A binder for the hydrogenase maturation protease from Rhodococcus faced a surface of mixed chemistry. The site, formed mostly by helices, set aliphatic and aromatic side chains beside several carboxylates and an arginine. Covering nonpolar groups releases water and is generally favorable, whereas covering charged groups is costly unless they find new partners, and here the two kinds lay close together.

The target had this sequence: MTAVVIALGDEFRGDDGVGPAMARVLDGCGLPARIVVSRGDPVELIDWWNGVHVAVILDAVTHVHPWPGSVRVIDPADLQTTAAGTHGFDLGAAIALGRALDRMPDRLVIVGIEITAPGRGPGLSAAVAAAAPEVSRTVVAAIAGEAPHSDR

The starting design was a 64-residue helical minibinder: SEELIQLLAELYRYVSKGVDEDDKKIEKKWEKKIKKVGDDDDDIFFSLFLAKKIISYLRRKQNQ

Folding the sequences together gives this model.
Amino acid sequence: MTAVVIALGDEFRGDDGVGPAMARVLDGCGLPARIVVSRGDPVELIDWWNGVHVAVILDAVTHVHPWPGSVRVIDPADLQTTAAGTHGFDLGAAIALGRALDRMPDRLVIVGIEITAPGRGPGLSAAVAAAAPEVSRTVVAAIAGEAPHSDR
Amino acid sequence: SEELIQLLAELYRYVSKGVDEDDKKIEKKWEKKIKKVGDDDDDIFFSLFLAKKIISYLRRKQNQ
Repeated sequence: MTAVVIALGDEFRGDDGVGPAMARVLDGCGLPARIVVSRGDPVELIDWWNGVHVAVILDAVTHVHPWPGSVRVIDPADLQTTAAGTHGFDLGAAIALGRALDRMPDRLVIVGIEITAPGRGPGLSAAVAAAAPEVSRTVVAAIAGEAPHSDR
Repeated sequence: SEELIQLLAELYRYVSKGVDEDDKKIEKKWEKKIKKVGDDDDDIFFSLFLAKKIISYLRRKQNQ
């Protein structure tokens, strides 16, 4: 019954501040999950998610024409593309290594927060605030054990 | 490749034991193993990169 939300990002890089900003917003929402920020080091990711019931990975993805607050579930197969950026490579590596070590959560969900590649700081606050409800719903649904009954 | 992932898992387990070996020496040992097993330059590069991340992270954790 443990859950962790791992927000990927680096607050010292203006183009990588979405994760940290989202973590701060979600921390105020009272979610039934531990919320942490990670730069995406594969071994650190494995340490956070090993043995938990649900791990939700939050990552910003650059989109040409993003809808503000748009989120999508990312297929792990897409993490290995050359366009996935630094987090996608590290996350894919963490999944592969975690599987080899048998150090995985029961459920891993990857949520992409779509953004235009903005400058650093609060320029992202509106996008983060717009996405927080959908991210919160995704976390709650995953923790609530959506596995018992899937209608499709 | 699966063989390269298994070598990286072996590295993880080795460093996790808290061995008193110098990090650069460990890197060279796994570099040789990775190059012996790998047959694709991109896979070798990725594995060497991951090996460095594994060592760096586990050492930081152990250094506390």

All structures and outcomes described here were computed, and none was checked by experiment. The binder met the target with its first and third helices. Each candidate carried a change to the binder and was compared with the baseline, the best design up to that point.

The first candidate was p.Ile5Lys, in the first helix, where the isoleucine rested against the target's Ala96. It was predicted to bind far worse. No reliable bound arrangement emerged, so the lysine's contacts could not be described. An alanine methyl group offers nothing to an ammonium ion, and placing a charge against it was probably costly.

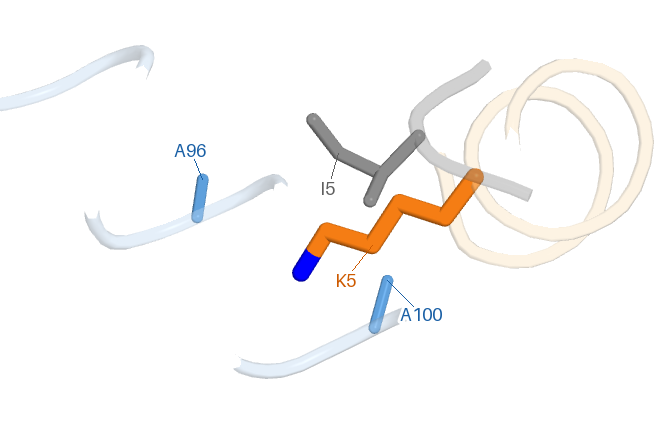
The p.Ile5Lys change near target Ala96 and Ala100, with the old side chain in gray, the new one in orange and target residues in blue. The close-ups each come from a single predicted structure, whose polar contacts are dashed; the text follows the consensus of the predictions, so the two can differ.

One turn along, p.Ala9Gln replaced a methyl group that touched the target's Leu101. Predicted affinity was much lower. The glutamine still met Leu101 and added a hydrogen bond to the backbone of target Ala100, but binder Ile5 shifted from Ala96 to Ala100, binder Phe46 picked up Ala96, and binder Tyr12 lost Val43. The longer side chain seemed to have disturbed the seating of the helix, at a price that a new hydrogen bond could not repay.

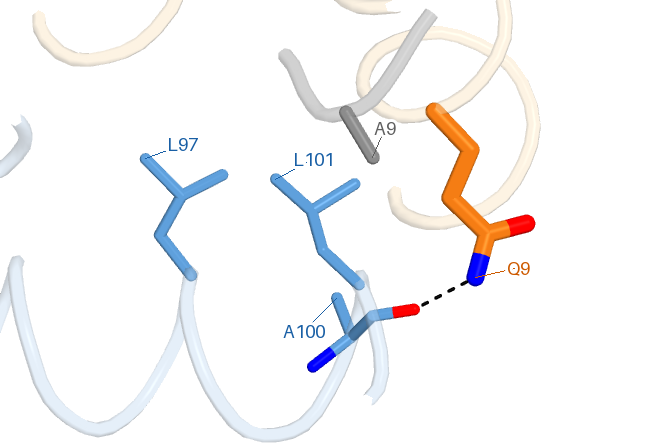
The p.Ala9Gln change with target Leu97, Ala100 and Leu101.

With p.Ile5Arg, the isoleucine lying against target Ala96 was exchanged again. This was predicted to impair binding severely. Arginine kept the Ala96 contact, and binder Ala9 and Leu50 gained Ala100 and Leu97, respectively, while binder Tyr12 lost its hydrogen bond to target Arg103. Taken with the lysine result, this suggested that a long, positively charged side chain suited this nonpolar spot poorly, even when it could reach the surface.

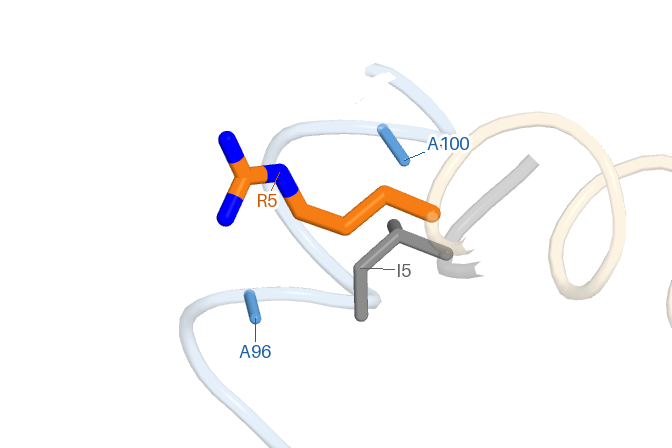
The p.Ile5Arg change beside target Ala96 and Ala100.

The p.Arg13Tyr candidate altered a first-helix arginine that lay against the target's Leu101. Predicted affinity was about the same, and the arginine stayed. Tyrosine also covered Leu101 and formed a hydrogen bond to its backbone. An aromatic ring could apparently do the work of the arginine's hydrocarbon stem.

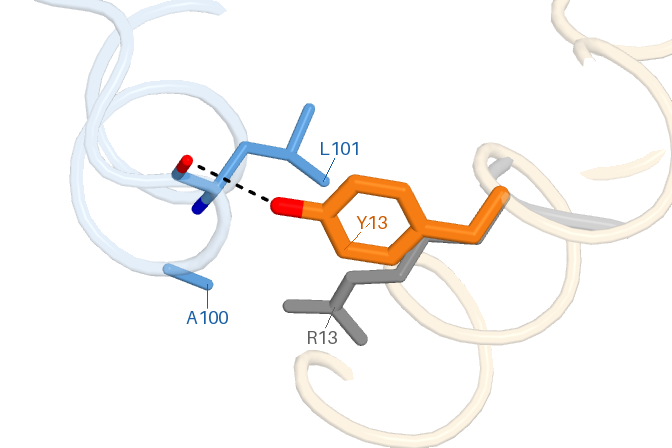
The p.Arg13Tyr change with target Ala100 and Leu101.

In the third helix, p.Lys53Asn removed a lysine that touched target Pro42 and formed a salt bridge with target Asp90. It was predicted to bind about as well as the baseline and was not adopted. The shorter asparagine lost both interactions and only grazed target Asp41. The salt bridge probably contributed little, as is common for ion pairs that must compete with water.

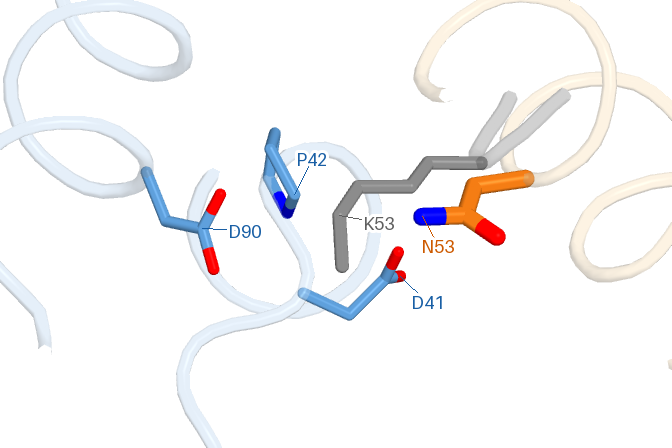
The p.Lys53Asn change among target Asp41, Pro42 and Asp90.

Next came p.Ser16Glu, at a first-helix serine with no persistent contact with the target. This change was predicted to improve binding, and the candidate became the baseline. Glutamate formed a salt bridge with the target's Arg103, while binder Tyr12 gave up both its hydrogen bond and its packing with that residue. The likely benefit was a polar side chain long enough to engage the guanidinium group, which serine had not done.

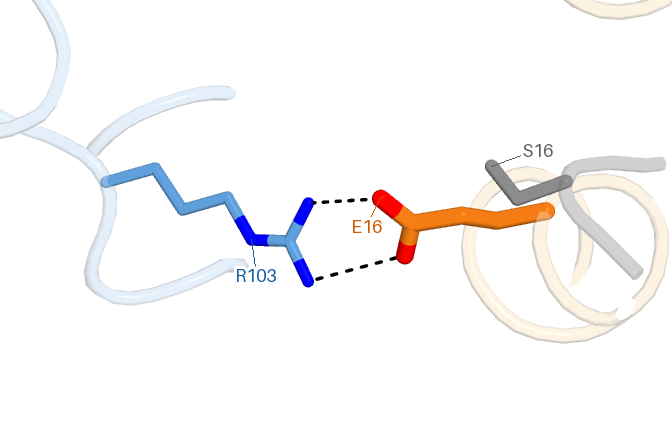
The p.Ser16Glu change and target Arg103.

On this new baseline, p.Lys35Arg exchanged a second-helix lysine that had no lasting hold on the target. Predicted binding was essentially unaltered, so the lysine remained. Arginine made no regular contact either, as might be anticipated for a swap that conserved charge away from the interface.

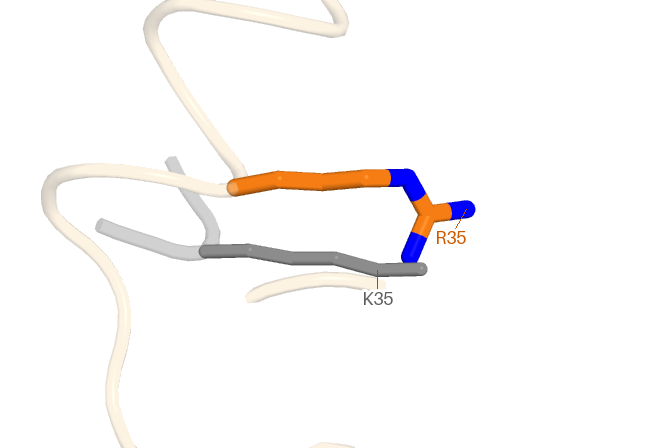
The p.Lys35Arg change, with no target residue near enough to be drawn.

The p.Phe46Trp change enlarged a third-helix ring that sat against target Phe89 and Ala93. It was expected to leave affinity much as it was, and it was not kept. Tryptophan retained Phe89 but not Ala93, so the extra ring area appeared to find no additional surface to cover.

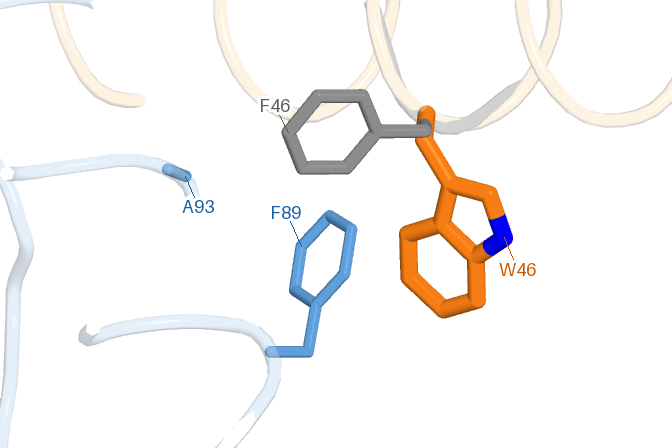
The p.Phe46Trp change with target Phe89 and Ala93.

The p.Lys53Asn change was then tried in the design containing Glu16, where the lysine merely brushed target Asp41, Pro42 and Val43. Once more, predicted affinity scarcely moved, and the baseline stood. Asparagine made only glancing contact with Asp41 and Val43. The lysine's salt bridge was already absent from this baseline's model, further evidence that it had been dispensable.

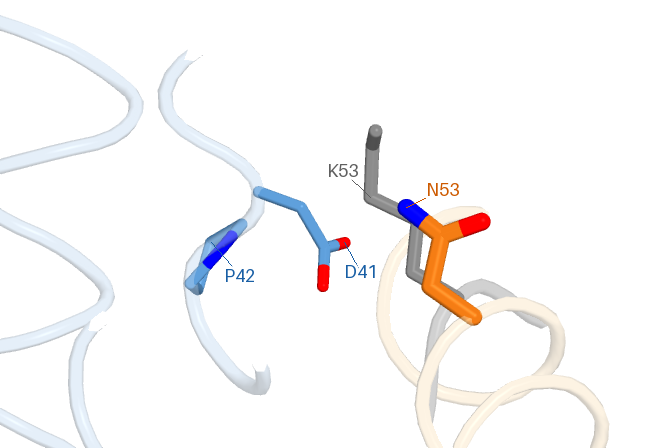
The p.Lys53Asn change near target Asp41 and Pro42.

In p.Glu16Trp, an indole took the place of the carboxylate paired with target Arg103. The candidate was predicted to bind worse. Tryptophan hardly reached the arginine, although binder Tyr12 resumed packing against it. Aromatic rings can stack with guanidinium groups, but this one did not appear to, and the polar interaction was lost without an adequate substitute.

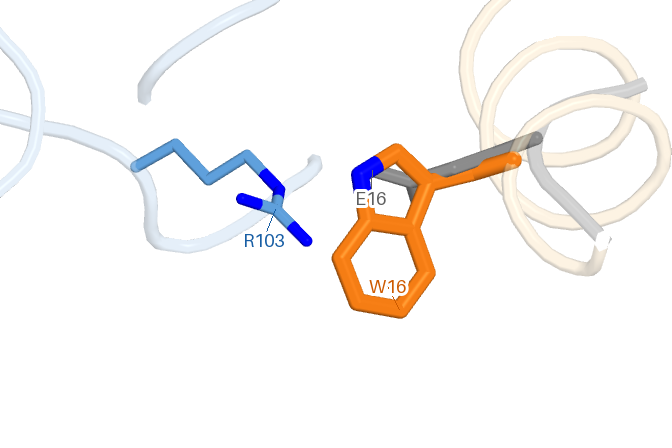
The p.Glu16Trp change beside target Arg103.

The p.Leu8Phe candidate modified a first-helix leucine that made only slight contact with target Leu97. It was expected to reduce affinity. Phenylalanine touched Leu97 just as lightly, and binder Tyr12 regained its hydrogen bond to target Arg103. These contacts did not explain the decline.

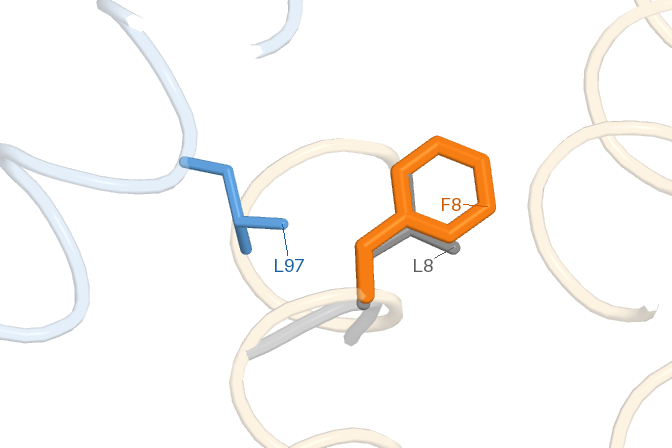
The p.Leu8Phe change and target Leu97.

With p.Phe46Leu, the ring adjoining target Phe89 and Ala93 gave way to a smaller aliphatic group. No appreciable effect on binding was predicted, and phenylalanine was retained. Leucine kept the Phe89 contact and lost Ala93, which implied that aromaticity was not required here.

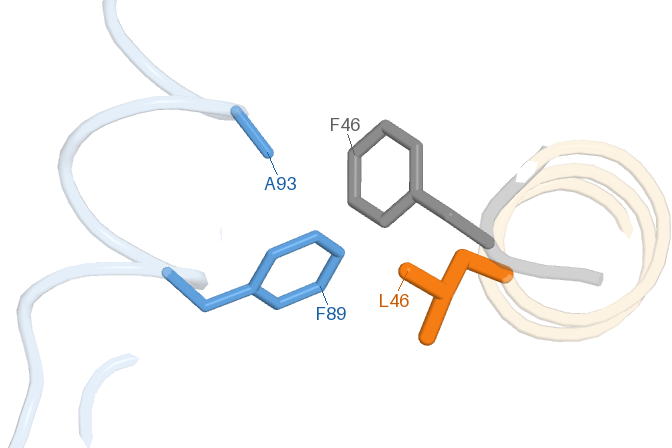
The p.Phe46Leu change with target Phe89 and Ala93.

The p.Leu50Arg change put a charge in the third helix, where the leucine in this baseline leaned on target Pro42. Predicted affinity stayed roughly level, and the change was not carried forward. Arginine lay along target Phe89 and Ala93 and formed a salt bridge with Asp90, but the Pro42 contact disappeared, as did that between binder Ile54 and target Leu97. Gains and losses may have canceled. Unlike at binder position 5, the arginine here had found a carboxylate to pair with.

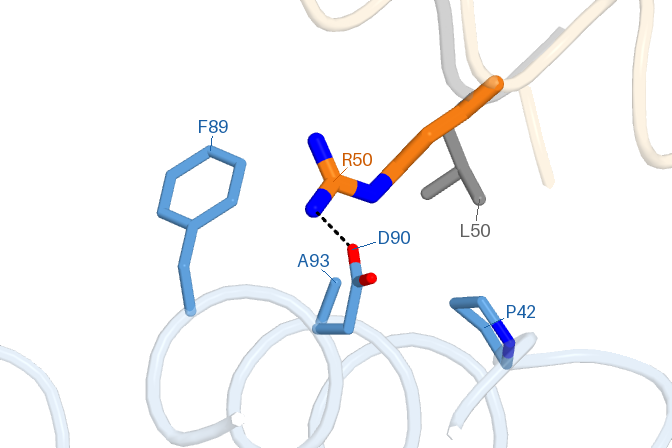
The p.Leu50Arg change among target Pro42, Phe89, Asp90 and Ala93.

Arginine was also introduced by p.Phe46Arg, replacing the ring that met target Phe89 and Ala93. This candidate was predicted to bind comparably to the baseline, which was kept. The arginine only skimmed Phe89. Since tryptophan, leucine and arginine were all tolerated, position 46 probably contributed little despite its visible contacts.

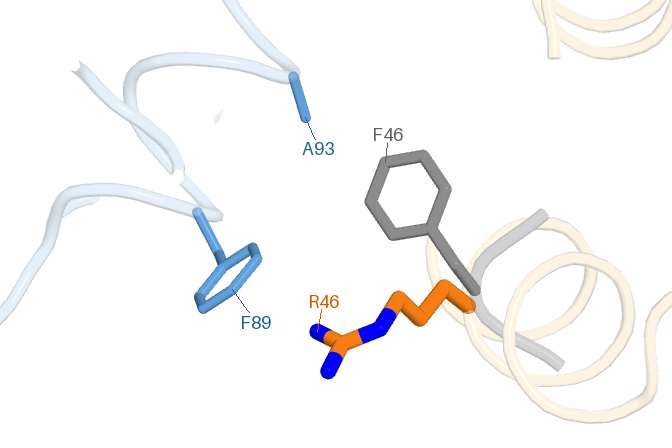
The p.Phe46Arg change near target Phe89 and Ala93.

The p.Arg13Ala change truncated a side chain that, in this baseline, covered target Leu101 and donated a hydrogen bond to the backbone of Ala100. It was predicted to diminish binding. Alanine maintained no contact with the target. Because tyrosine had been an acceptable substitute earlier, the position seemed to need reach more than charge: enough length to cover Leu101 and offer a hydrogen bond to the nearby backbone.

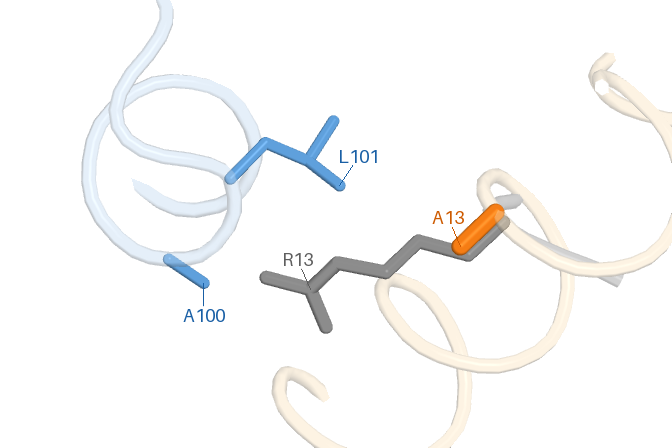
The p.Arg13Ala change with target Ala100 and Leu101.

In the third helix, p.Phe49Trp replaced a phenylalanine that had touched target Phe89 in the starting design but had no consistent contact in the current baseline. Predicted affinity was higher, and this candidate became the baseline, with Glu16 retained. Tryptophan spread across target Pro42, Phe89, Asp90 and Ala93. In addition, binder Ile5 gained Leu97 and Ala100, and binder Leu50 gained Leu97. The larger ring probably filled space that phenylalanine had left open and allowed both helices to settle more closely on the nonpolar surface.

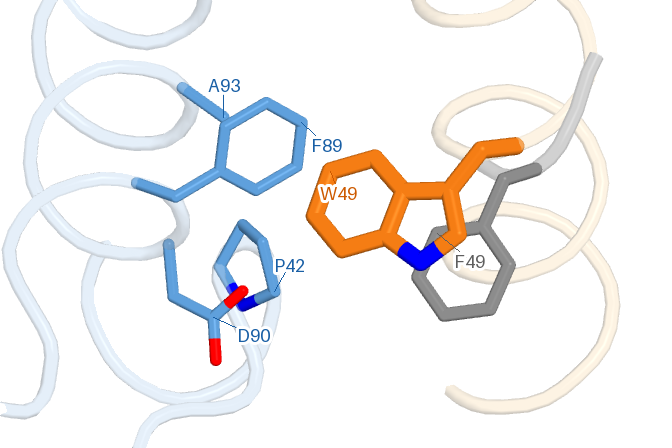
The p.Phe49Trp change among target Pro42, Phe89, Asp90 and Ala93.

The p.Ile54Val candidate shortened a third-helix side chain that touched target Val43 and Leu97. Binding was predicted to be little affected, and isoleucine stayed. Valine held Val43 but no longer reached Leu97, while binder Leu50 gained target Ala93. Neighboring packing may have compensated for the missing carbon.

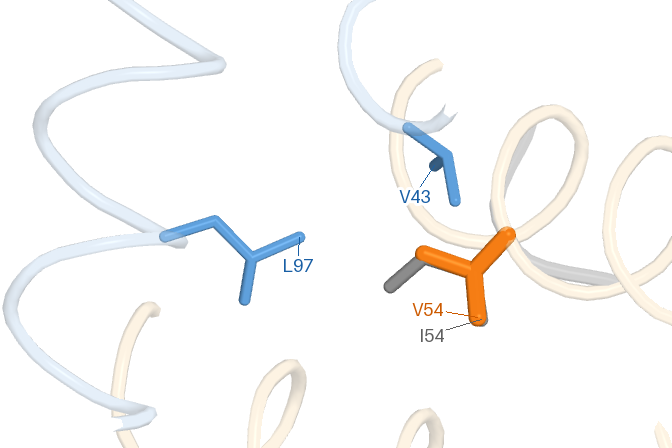
The p.Ile54Val change with target Val43 and Leu97.

One turn farther on, p.Tyr57Trp exchanged a tyrosine that lay against target Val43, Glu44 and Asp47 and formed a hydrogen bond with Asp47. This was predicted to impair binding. Tryptophan preserved the hydrogen bond and the contacts with Val43 and Glu44, and it traded packing against Asp47 for Asp41; binder Leu50 also gained Ala93. The contacts gave no clear reason for the loss, although a bulkier ring may have fitted less comfortably among the carboxylates.

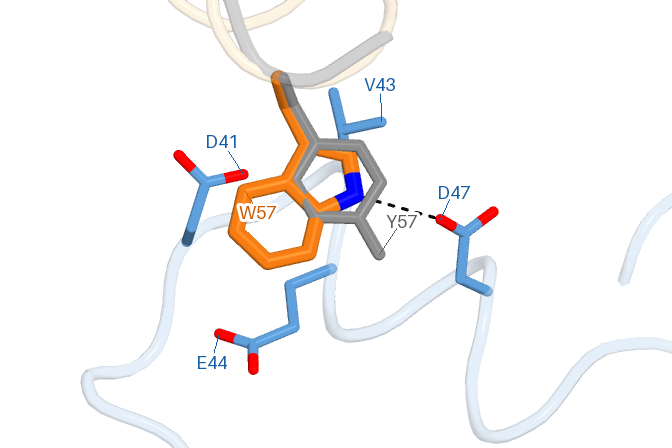
The p.Tyr57Trp change among target Asp41, Val43, Glu44 and Asp47.

The p.Glu16Gln change neutralized the side chain that formed a salt bridge with target Arg103. Predicted affinity was nearly unchanged, and glutamate was kept. Glutamine formed a hydrogen bond with the same arginine, while binder Tyr12 regained contact with Arg103 and binder Leu50 met Ala93. Set beside serine and tryptophan, this suggested that a polar group at the proper distance mattered more than a formal charge.

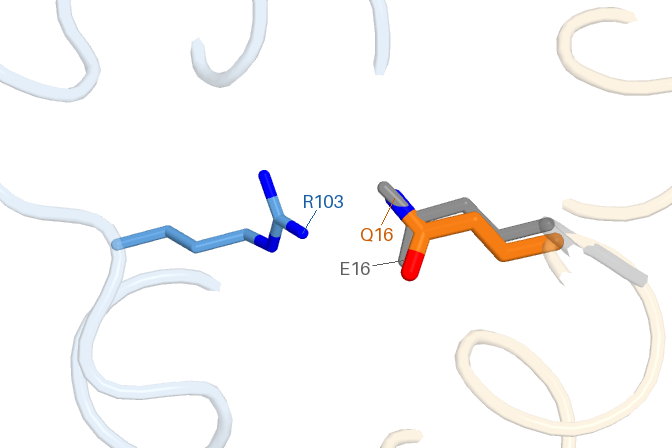
The p.Glu16Gln change and target Arg103.

The best design overall was therefore p.Ser16Glu+p.Phe49Trp. It was predicted to bind far better than the starting design, and its interface was modelled with confidence.

Its sequence was: SEELIQLLAELYRYVEKGVDEDDKKIEKKWEKKIKKVGDDDDDIFFSLWLAKKIISYLRRKQNQ

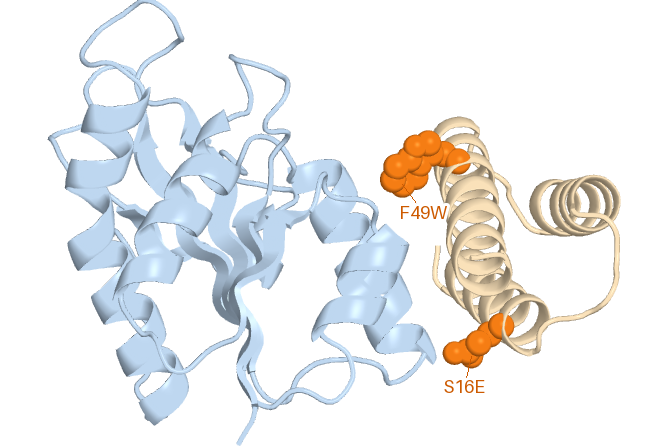
The final complex, with the target in pale blue, the binder in pale orange and the side chains that differ from the start, Glu16 and Trp49, as orange spheres.

For this target, the predictions favored a close-fitting nonpolar center with polar partners at its margins. In the binder's first helix, that meant a hydrophobic residue at position 5 against target Ala96, Leu97 and Ala100, and a small one at position 9 against Ala100 and Leu101. Position 13 called for a long side chain, such as arginine or tyrosine, able to cover Leu101 and bond to the backbone. At position 16, glutamate or glutamine served to engage target Arg103.

In the third helix, the predictions favored tryptophan at position 49, spanning target Pro42, Phe89, Asp90 and Ala93, and tyrosine at position 57, bonded to Asp47. Binder Leu50 and Ile54 covered the intervening nonpolar surface, though each tolerated the substitute tried, and positions 46 and 53 were permissive. Binder Tyr12 and Leu58 met target Val43, and binder Lys61 paired with Asp47, but none of these was varied.

The changes to avoid, according to the predictions, were above all a positive charge at binder position 5 and a longer polar residue such as glutamine at position 9, followed by truncation at 13 and larger aromatic side chains at 8, 16 and 57. Added bulk was favored only where it covered target surface that the smaller residue had left unengaged.